Q: The target is a DUF1871 domain-containing protein from Eubacteriales, possibly just one domain of it, and the binder is a nanobody.

Target sequence: MDDRYFRIVDRCLLDWDVMQLFPGAPQDEYEAEAYAIAARLPDCRCESDVQQCLYEVFAAAFGELAPERDACKKTAERIWAEIKA

Starting nanobody: QVQLVESGGGLVQAGGSLRLSCTASGYGLGFAIFAWYRQAPGKERELVAAIAQRGKTKYADSVKGRFTISRDNTKNTVSLQMDSLKPEDTAVYYCNALIRARRSGTRESFWGQGTQVTVSS

Computed backbone of the complex, before any changes:
Amino acid sequence: MDDRYFRIVDRCLLDWDVMQLFPGAPQDEYEAEAYAIAARLPDCRCESDVQQCLYEVFAAAFGELAPERDACKKTAERIWAEIKA
Amino acid sequence: QVQLVESGGGLVQAGGSLRLSCTASGYGLGFAIFAWYRQAPGKERELVAAIAQRGKTKYADSVKGRFTISRDNTKNTVSLQMDSLKPEDTAVYYCNALIRARRSGTRESFWGQGTQVTVSS
């Protein structure tokens, strides 16, 4: 597991807070999702791959409450840009 | 432990209204996602509406514009206002809370026992 990838993803998920769990939730609320996404990042070749990864990880965690794929686009772009920086 | 208690179900004529209420108790409710699901006889349980702590909502297409979900975080109460009811809305309605388990980090659902809504034509 790349620690840098995890830290980037975790920060991006906390900033996004797509499920609107803050401020009530603890700071490690999305930690499991961040680990899952970070583990898949080495296989991502573009922003669209990151977007699909976000979509799939949140669908697994939140089911029918999860965001649609299009809602993941901006956060995927941010994650990709920070990985390439 | 999370406990959910629904109320407000009953028999209503088509075109009428009902308000369901769900009172929650337990740990983690401040960051739970609350939802209403329903299950008609012979059908799979389906999402009706969901609401996050900050008030973001999601509705099934079949109920948009007719149903309104709301929550009162001070009373830990989640409500479903159902207007313009149709016979196809007949189902058992379940309150649901989705909360992350602290030890495992996995998301867990807690369910109420359900309340019957019957809409006669």

Where do they meet?

A: The site includes a target loop from Asp17 to Asp28, a largely acidic helical stretch from Glu29 to Tyr35, and a patch formed by Ala61, Phe62, Glu64 and Leu65. Numbering is sequential along each chain and follows no antibody scheme. Every structure and binding outcome here comes from computation rather than experiment.

Q: Each round mutates the incumbent, the best design so far. What does K56L+R107M do to the starting nanobody?

A: Computed binding goes up, and this becomes the incumbent. Binder Leu56 keeps lysine's contacts with target Gln20 but loses the hydrogen bond to the Val18 backbone. Binder Met107 still rests against target Ala61 and Phe62, giving up arginine's bonds to Glu29 and Glu33. Meanwhile binder Arg100 leaves target Asp28 and pairs with Glu33. That may offset the lost salt bridges, though neither mutation can be credited alone.

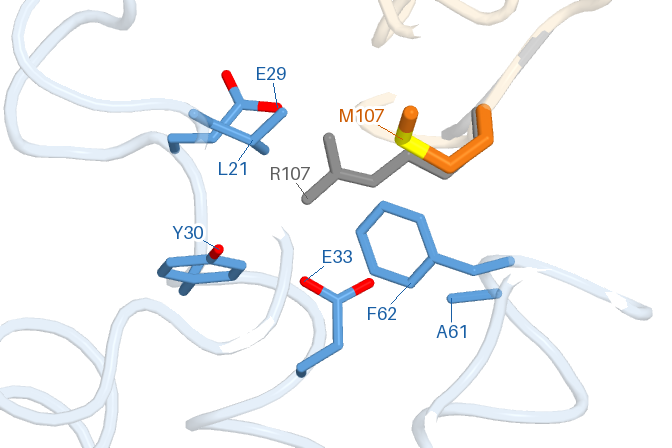
R107M near target Glu29, Glu33, Ala61 and Phe62, with the old side chain gray, the new one orange and target residues blue. Each close-up shows one of several predicted models, with close polar atoms joined by dashes; only those that persist from model to model count as bonds in the text.

Q: What about R100M?

A: It is expected to reduce affinity sharply. Binder Arg100 forms salt bridges with target Glu29 and Glu33 and a hydrogen bond to the Glu29 backbone. With methionine, no reliable complex is predicted, which suggests this acidic stretch needs a charged partner.

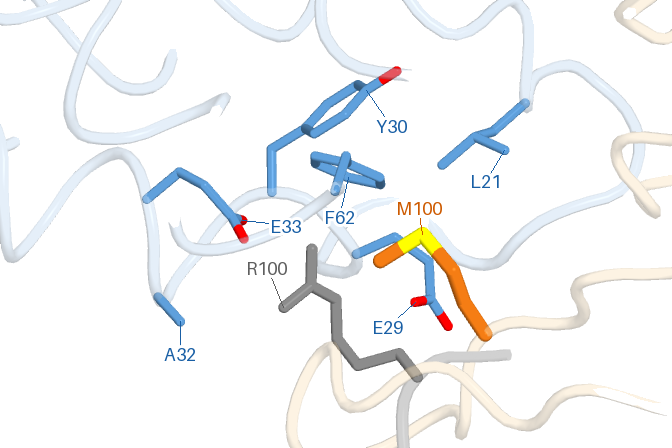
R100M beside target Glu29, Ala32 and Glu33.

Q: How does A52Y+L56F fare?

A: Computed binding goes down. Binder Ala52 and Leu56, both in CDR2, lie against target Gln20. Two aromatic rings may crowd that spot, but the mutant's placement is too uncertain to show it.

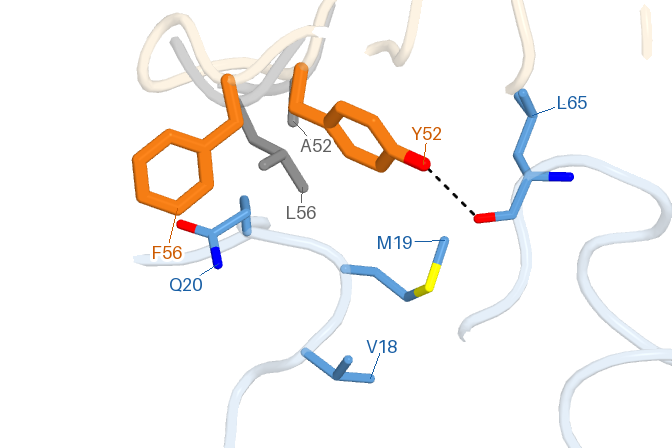
A52Y+L56F around target Val18, Met19 and Gln20.

Q: And I33F+K58N?

A: The pair is expected to reduce affinity. Binder Ile33 nestles among target Met19, Leu21, Phe62 and Leu65, while binder Lys58 hydrogen-bonds to the backbone of target Glu64. The mutant has no dependable pose. Phenylalanine could be too bulky, or asparagine too short.

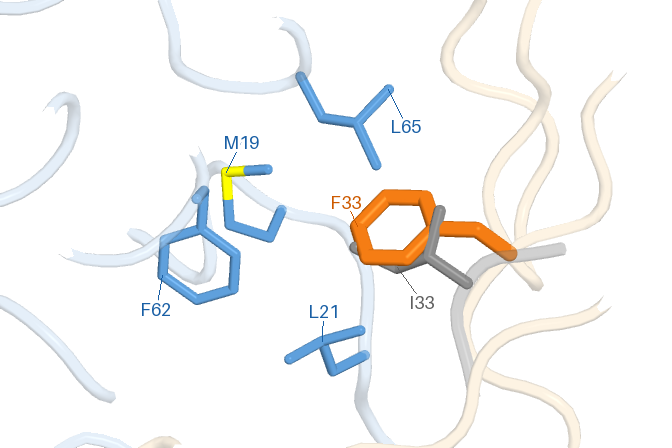
I33F among target Met19, Leu21, Phe62 and Leu65.

Q: What happens with R54G?

A: Computed binding is essentially unchanged, so the incumbent stays. Binder Arg54 forms a salt bridge with target Asp17 and contacts Gln20 and Phe22. Glycine offers only a backbone hydrogen bond to target Gln20, while binder Gln53 loses its own such bond and binder Leu56 picks up target Met19. The arginine side chain seems dispensable, perhaps because the loop adjusts.

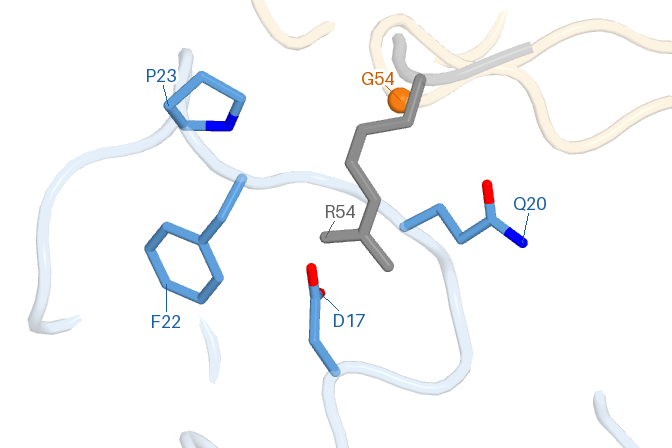
R54G near target Asp17, Gln20 and Phe22.

Q: What comes of F31E+R54L?

A: This round sends computed binding down. Binder Phe31 covers target Gly24, Ala25 and Pro26, whereas glutamate loses that packing and sits near the like charge of target Glu29. Binder Leu54 trades arginine's contacts for target Pro23, and other binder contacts with target Met19 and Gln20 disappear. Since glycine is tolerated at binder position 54, F31E is the likelier cause, though it is not isolated.

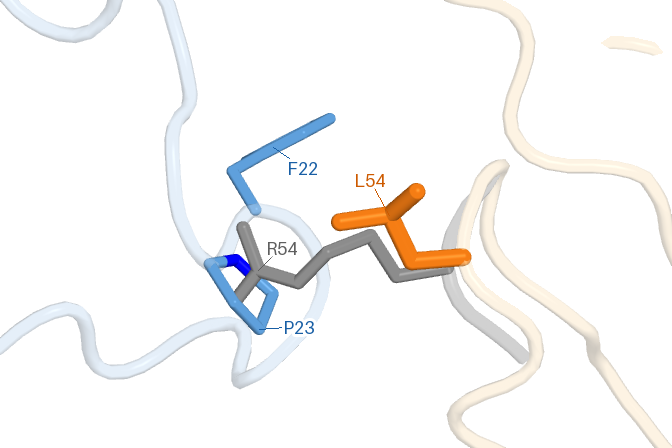
R54L near target Phe22 and Pro23, with the old binder laid onto the new pose.

Q: And F31L by itself?

A: Leucine there is expected to reduce affinity, and the complex becomes uncertain. It is hydrophobic like binder Phe31, but target Gly24, Ala25 and Pro26 have little side-chain bulk and may be better covered by a flat ring.

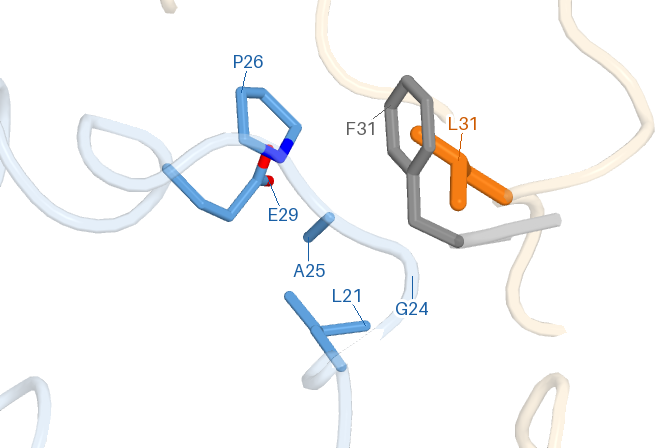
F31L against target Gly24, Ala25 and Pro26.

Q: What about F31L+G105T?

A: Again computed binding goes down, with no trustworthy pose. Binder Gly105 only grazes target Ala32, and threonine there does not appear to make up for removing the ring from the target loop.

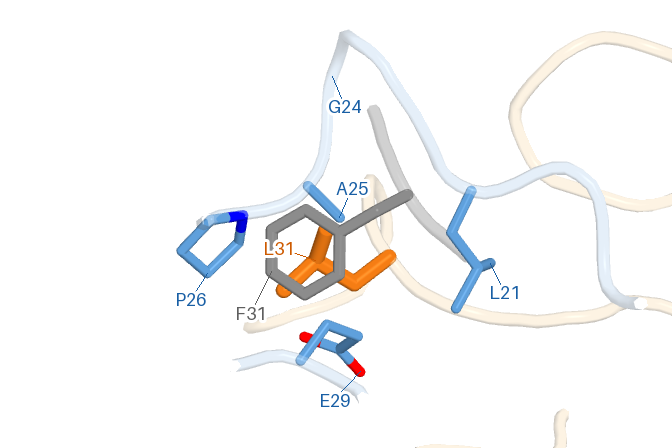
F31L with target Leu21, Gly24, Ala25, Pro26 and Glu29.

Q: How does F31W+I33L do?

A: It is expected to enhance affinity, and both mutations are carried forward. Binder Trp31 keeps phenylalanine's contacts and also reaches target Leu21, while binder Leu33 touches the same hydrophobic cluster as isoleucine. In CDR2, Gln53 exchanges its backbone bond with target Gln20 for a hydrogen bond to the Leu21 backbone, and the backbones of binder Arg54 and Gly55 now bond to target Gln20. The broader ring plausibly helps, but the credit belongs to the pair.

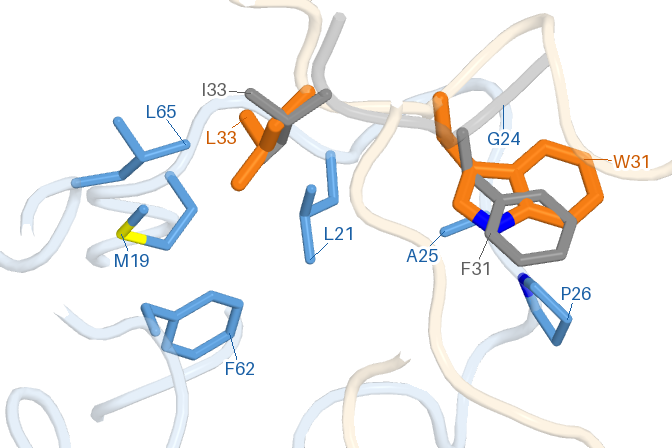
F31W+I33L with target Met19, Leu21, Pro26, Phe62 and Leu65.

Q: What does S104L do?

A: Computed binding goes up, giving a new incumbent. Binder Ser104 has no lasting contact, whereas leucine lies against target Glu31 and Tyr35. Binder Arg103 also gains packing and a salt bridge with target Asp28, and binder Gln53 bonds to the backbone of target Gly24. The nonpolar side chain probably helps CDR3 settle along the helix.

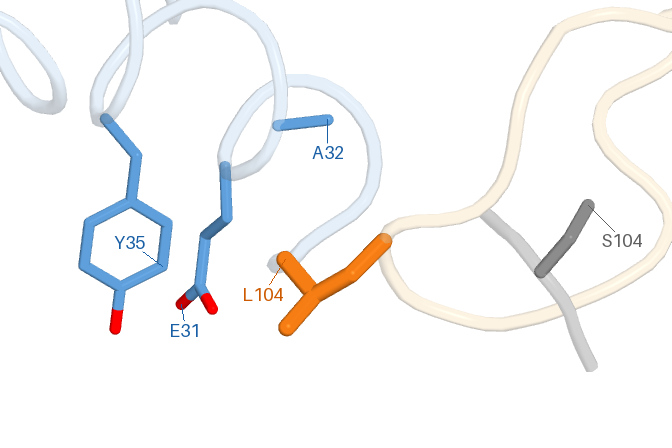
S104L beside target Glu31, Ala32 and Tyr35, with the old binder laid onto the new pose.

Q: And R100F?

A: A large reduction in affinity is expected, and the nanobody cannot be placed reliably. Phenylalanine cannot reproduce the salt bridges from binder Arg100 to target Glu29 and Glu33. As with methionine, hydrophobic bulk seems a poor substitute for charge.

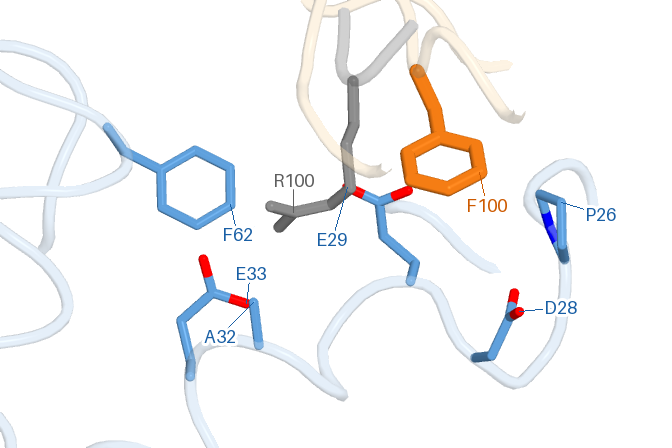
R100F near target Asp28, Glu29 and Glu33.

Q: What is the result of A52N+L98Y?

A: Computed binding goes down steeply. Binder Ala52 touches target Gln20, and binder Leu98 touches target Phe62. Both replacements are larger and more polar and might disturb a close fit, but without a credible pose the cause stays open.

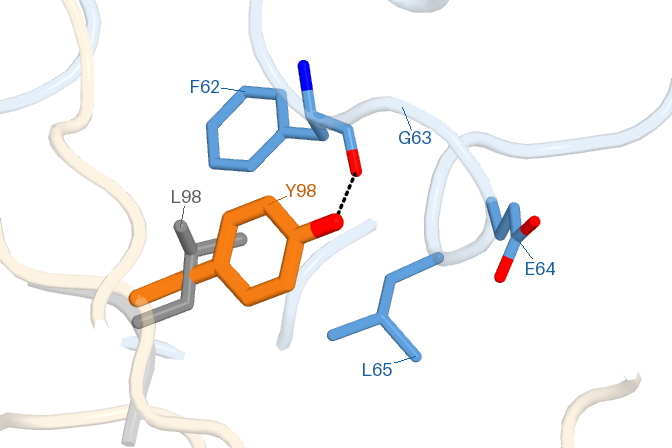
L98Y beside target Phe62, Gly63, Glu64 and Leu65.

Q: How about W31Y+M107R?

A: Together they are expected to reduce affinity greatly. Binder Tyr31 loses target Leu21 and touches Glu29. Binder Arg107 regains its salt bridges to target Glu29 and Glu33 but drops Ala61, while binder Arg100 shifts from target Glu33 back to Asp28. CDR2 also loses hydrogen bonds. The shift mirrors the first round, suggesting the two arginines compete, though tyrosine may share the blame.

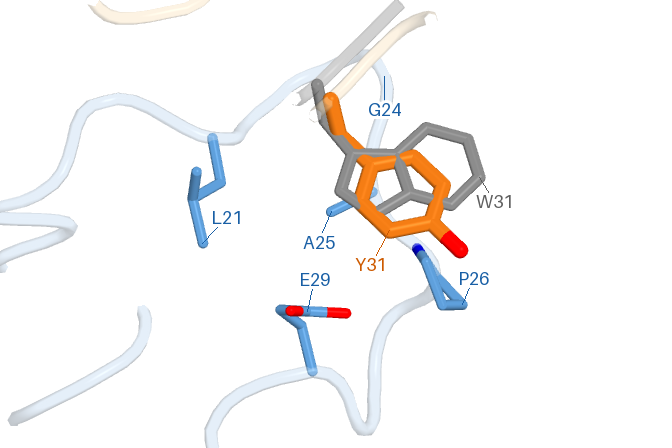
W31Y near target Leu21, Pro26 and Glu29.

Q: What follows from L33D+R103P?

A: Computed binding goes far down, and no convincing complex emerges. Aspartate would put a charge where binder Leu33 meets the target's hydrophobic cluster. Proline removes the side chain through which binder Arg103 pairs with target Asp28 and Glu31. Either could be costly.

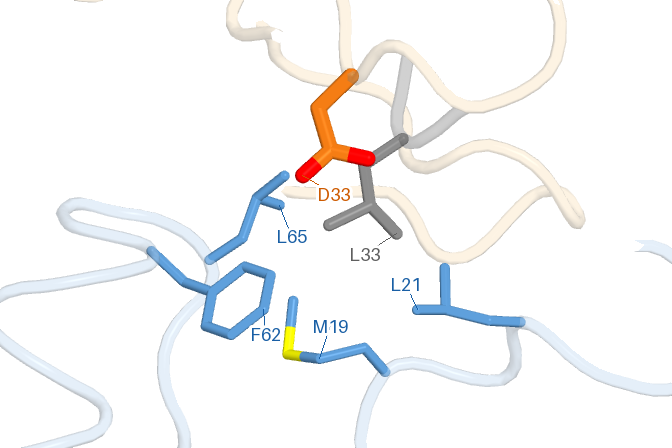
L33D among target Met19, Leu21, Phe62 and Leu65.

Q: And R54K+L104N?

A: This pair is expected to reduce affinity substantially. Binder Lys54 still contacts target Gln20 and Phe22 but loses the Asp17 salt bridge and the backbone bond to Gln20. Binder Asn104 lets go of target Glu31 and Tyr35. Elsewhere, binder Trp31 and Gln53 lose target Leu21, and binder Ala52 loses target Gln20. The earlier single mutations suggest that losing the leucine matters more.

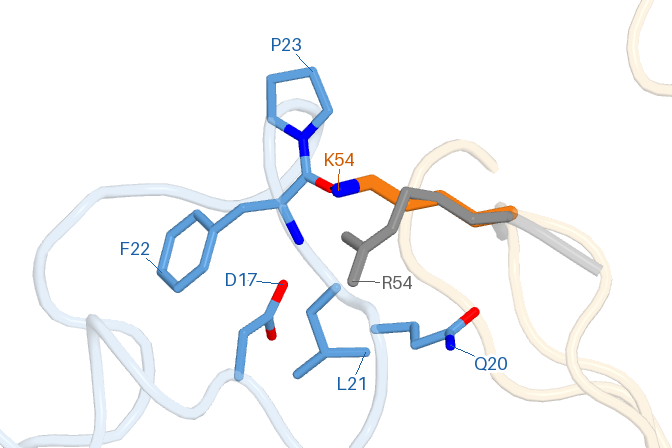
R54K near target Asp17, Gln20 and Phe22.

Q: What does Q53R+R100S give?

A: Computed binding goes down heavily, leaving no reliable pose. Binder Gln53 hydrogen-bonds to the target backbone at Gln20, Leu21 and Gly24, where arginine may fit poorly. Serine at binder position 100 cannot form the salt bridges to target Glu29 and Glu33, which might alone explain the drop.

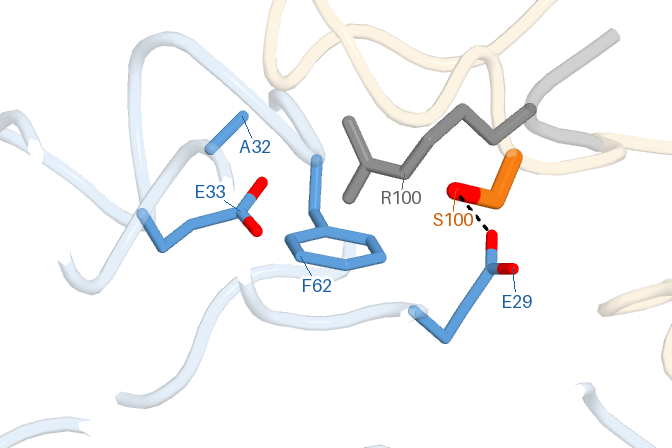
R100S beside target Glu29, Ala32 and Glu33.

Q: How does A50S+R54D turn out?

A: It is expected to reduce affinity by a wide margin, and the binding geometry is unresolved. Serine adds polarity where binder Ala50 meets target Leu65. Aspartate replaces binder Arg54 near target Asp17, so repulsion could do harm that glycine does not. The two effects cannot be separated.

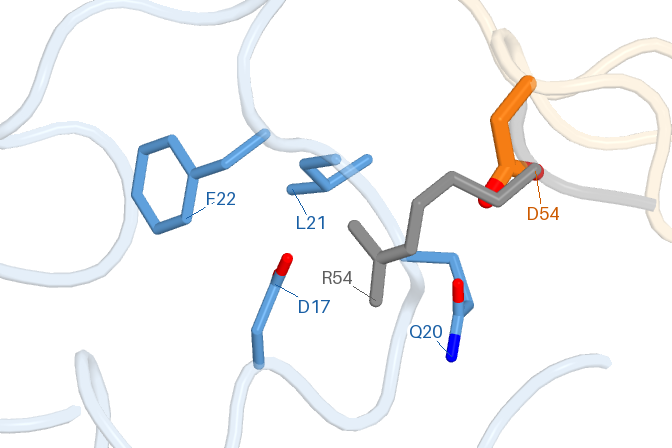
R54D near target Asp17, Gln20, Leu21 and Phe22.

Q: What about W31Y+L104F?

A: Computed binding goes down. This time binder Tyr31 keeps all of tryptophan's partners and adds target Glu29. Binder Phe104 holds target Glu31 but loses Tyr35, and binder Gln53 loses its bond to target Leu21. Leucine may suit the helix better, although the smaller ring at binder position 31 could also contribute.

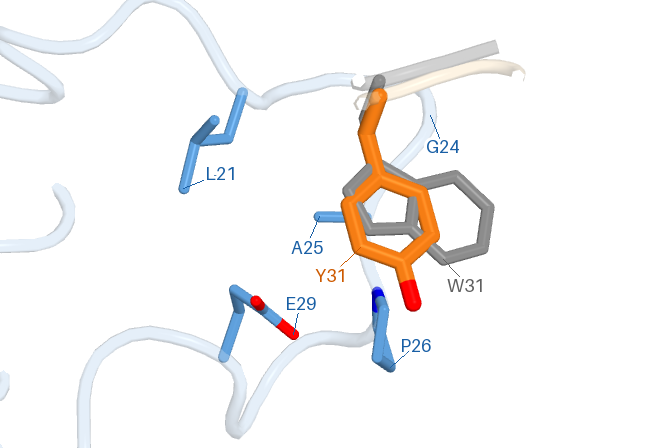
W31Y with target Leu21, Gly24, Ala25, Pro26 and Glu29.

Q: And L29V+T106P?

A: It is expected to enhance affinity greatly, and it becomes the incumbent. Neither binder position makes steady contact with the target before or after, so contacts do not explain the gain. Proline might stiffen CDR3 and valine might adjust CDR1, but that is conjecture.

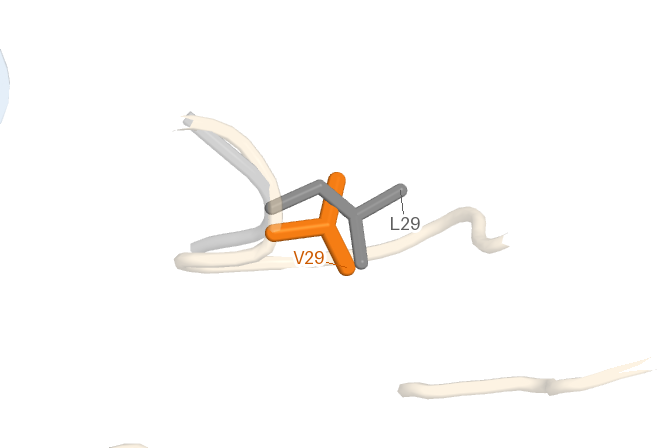
L29V, with no target residue close enough to be drawn.

Q: Which design comes out best overall?

A: That last incumbent, which carries L29V+F31W+I33L+K56L+S104L+T106P+R107M. Its computed binding is far above the starting nanobody's, and its interface is predicted with confidence.

Final sequence: QVQLVESGGGLVQAGGSLRLSCTASGYGVGWALFAWYRQAPGKERELVAAIAQRGLTKYADSVKGRFTISRDNTKNTVSLQMDSLKPEDTAVYYCNALIRARRLGPMESFWGQGTQVTVSS

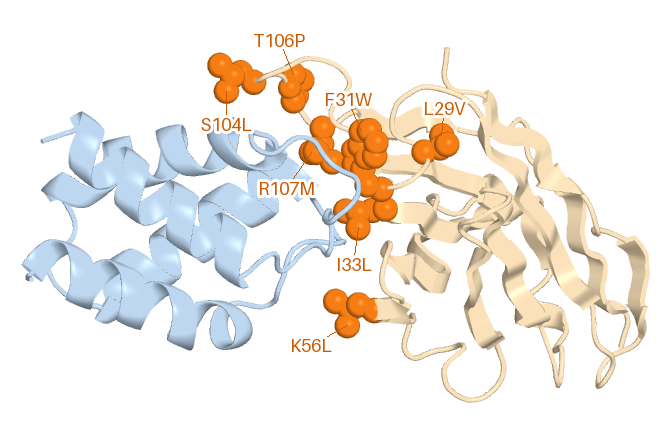
The whole final complex, with the target pale blue, the binder pale orange and side chains that differ from the start as orange spheres.

Q: So what does this target want from a binder?

A: The predictions most clearly favor arginine at binder position 100, facing target Glu29 and Glu33. Around it they favor leucine at binder position 104, against target Glu31 and Tyr35. The best design also pairs binder Arg103 with target Asp28 and Glu31, and sets binder Met107 on target Ala61 and Phe62.

In CDR1 they favor a broad aromatic ring at position 31 over target Gly24 to Pro26, and an aliphatic side chain at binder position 33 against target Met19, Phe62 and Leu65. Binder Leu47, Ala50 and Leu98 extend that nonpolar patch. CDR2 holds the target loop around Gln20 through a small Ala52, the hydrogen bonds of Gln53 and its own backbone, while the Arg54 side chain appears optional. Binder Val29 and Pro106 are favored as a pair despite making no steady contact.

The predictions disfavor removing the charge at binder position 100 or putting leucine at 31. Less certainly, because the evidence comes from paired mutations, they disfavor acidic residues at binder positions 31, 33 and 54, extra bulk at 33, 52 and 98, asparagine or phenylalanine at 104, and a competing arginine at 107.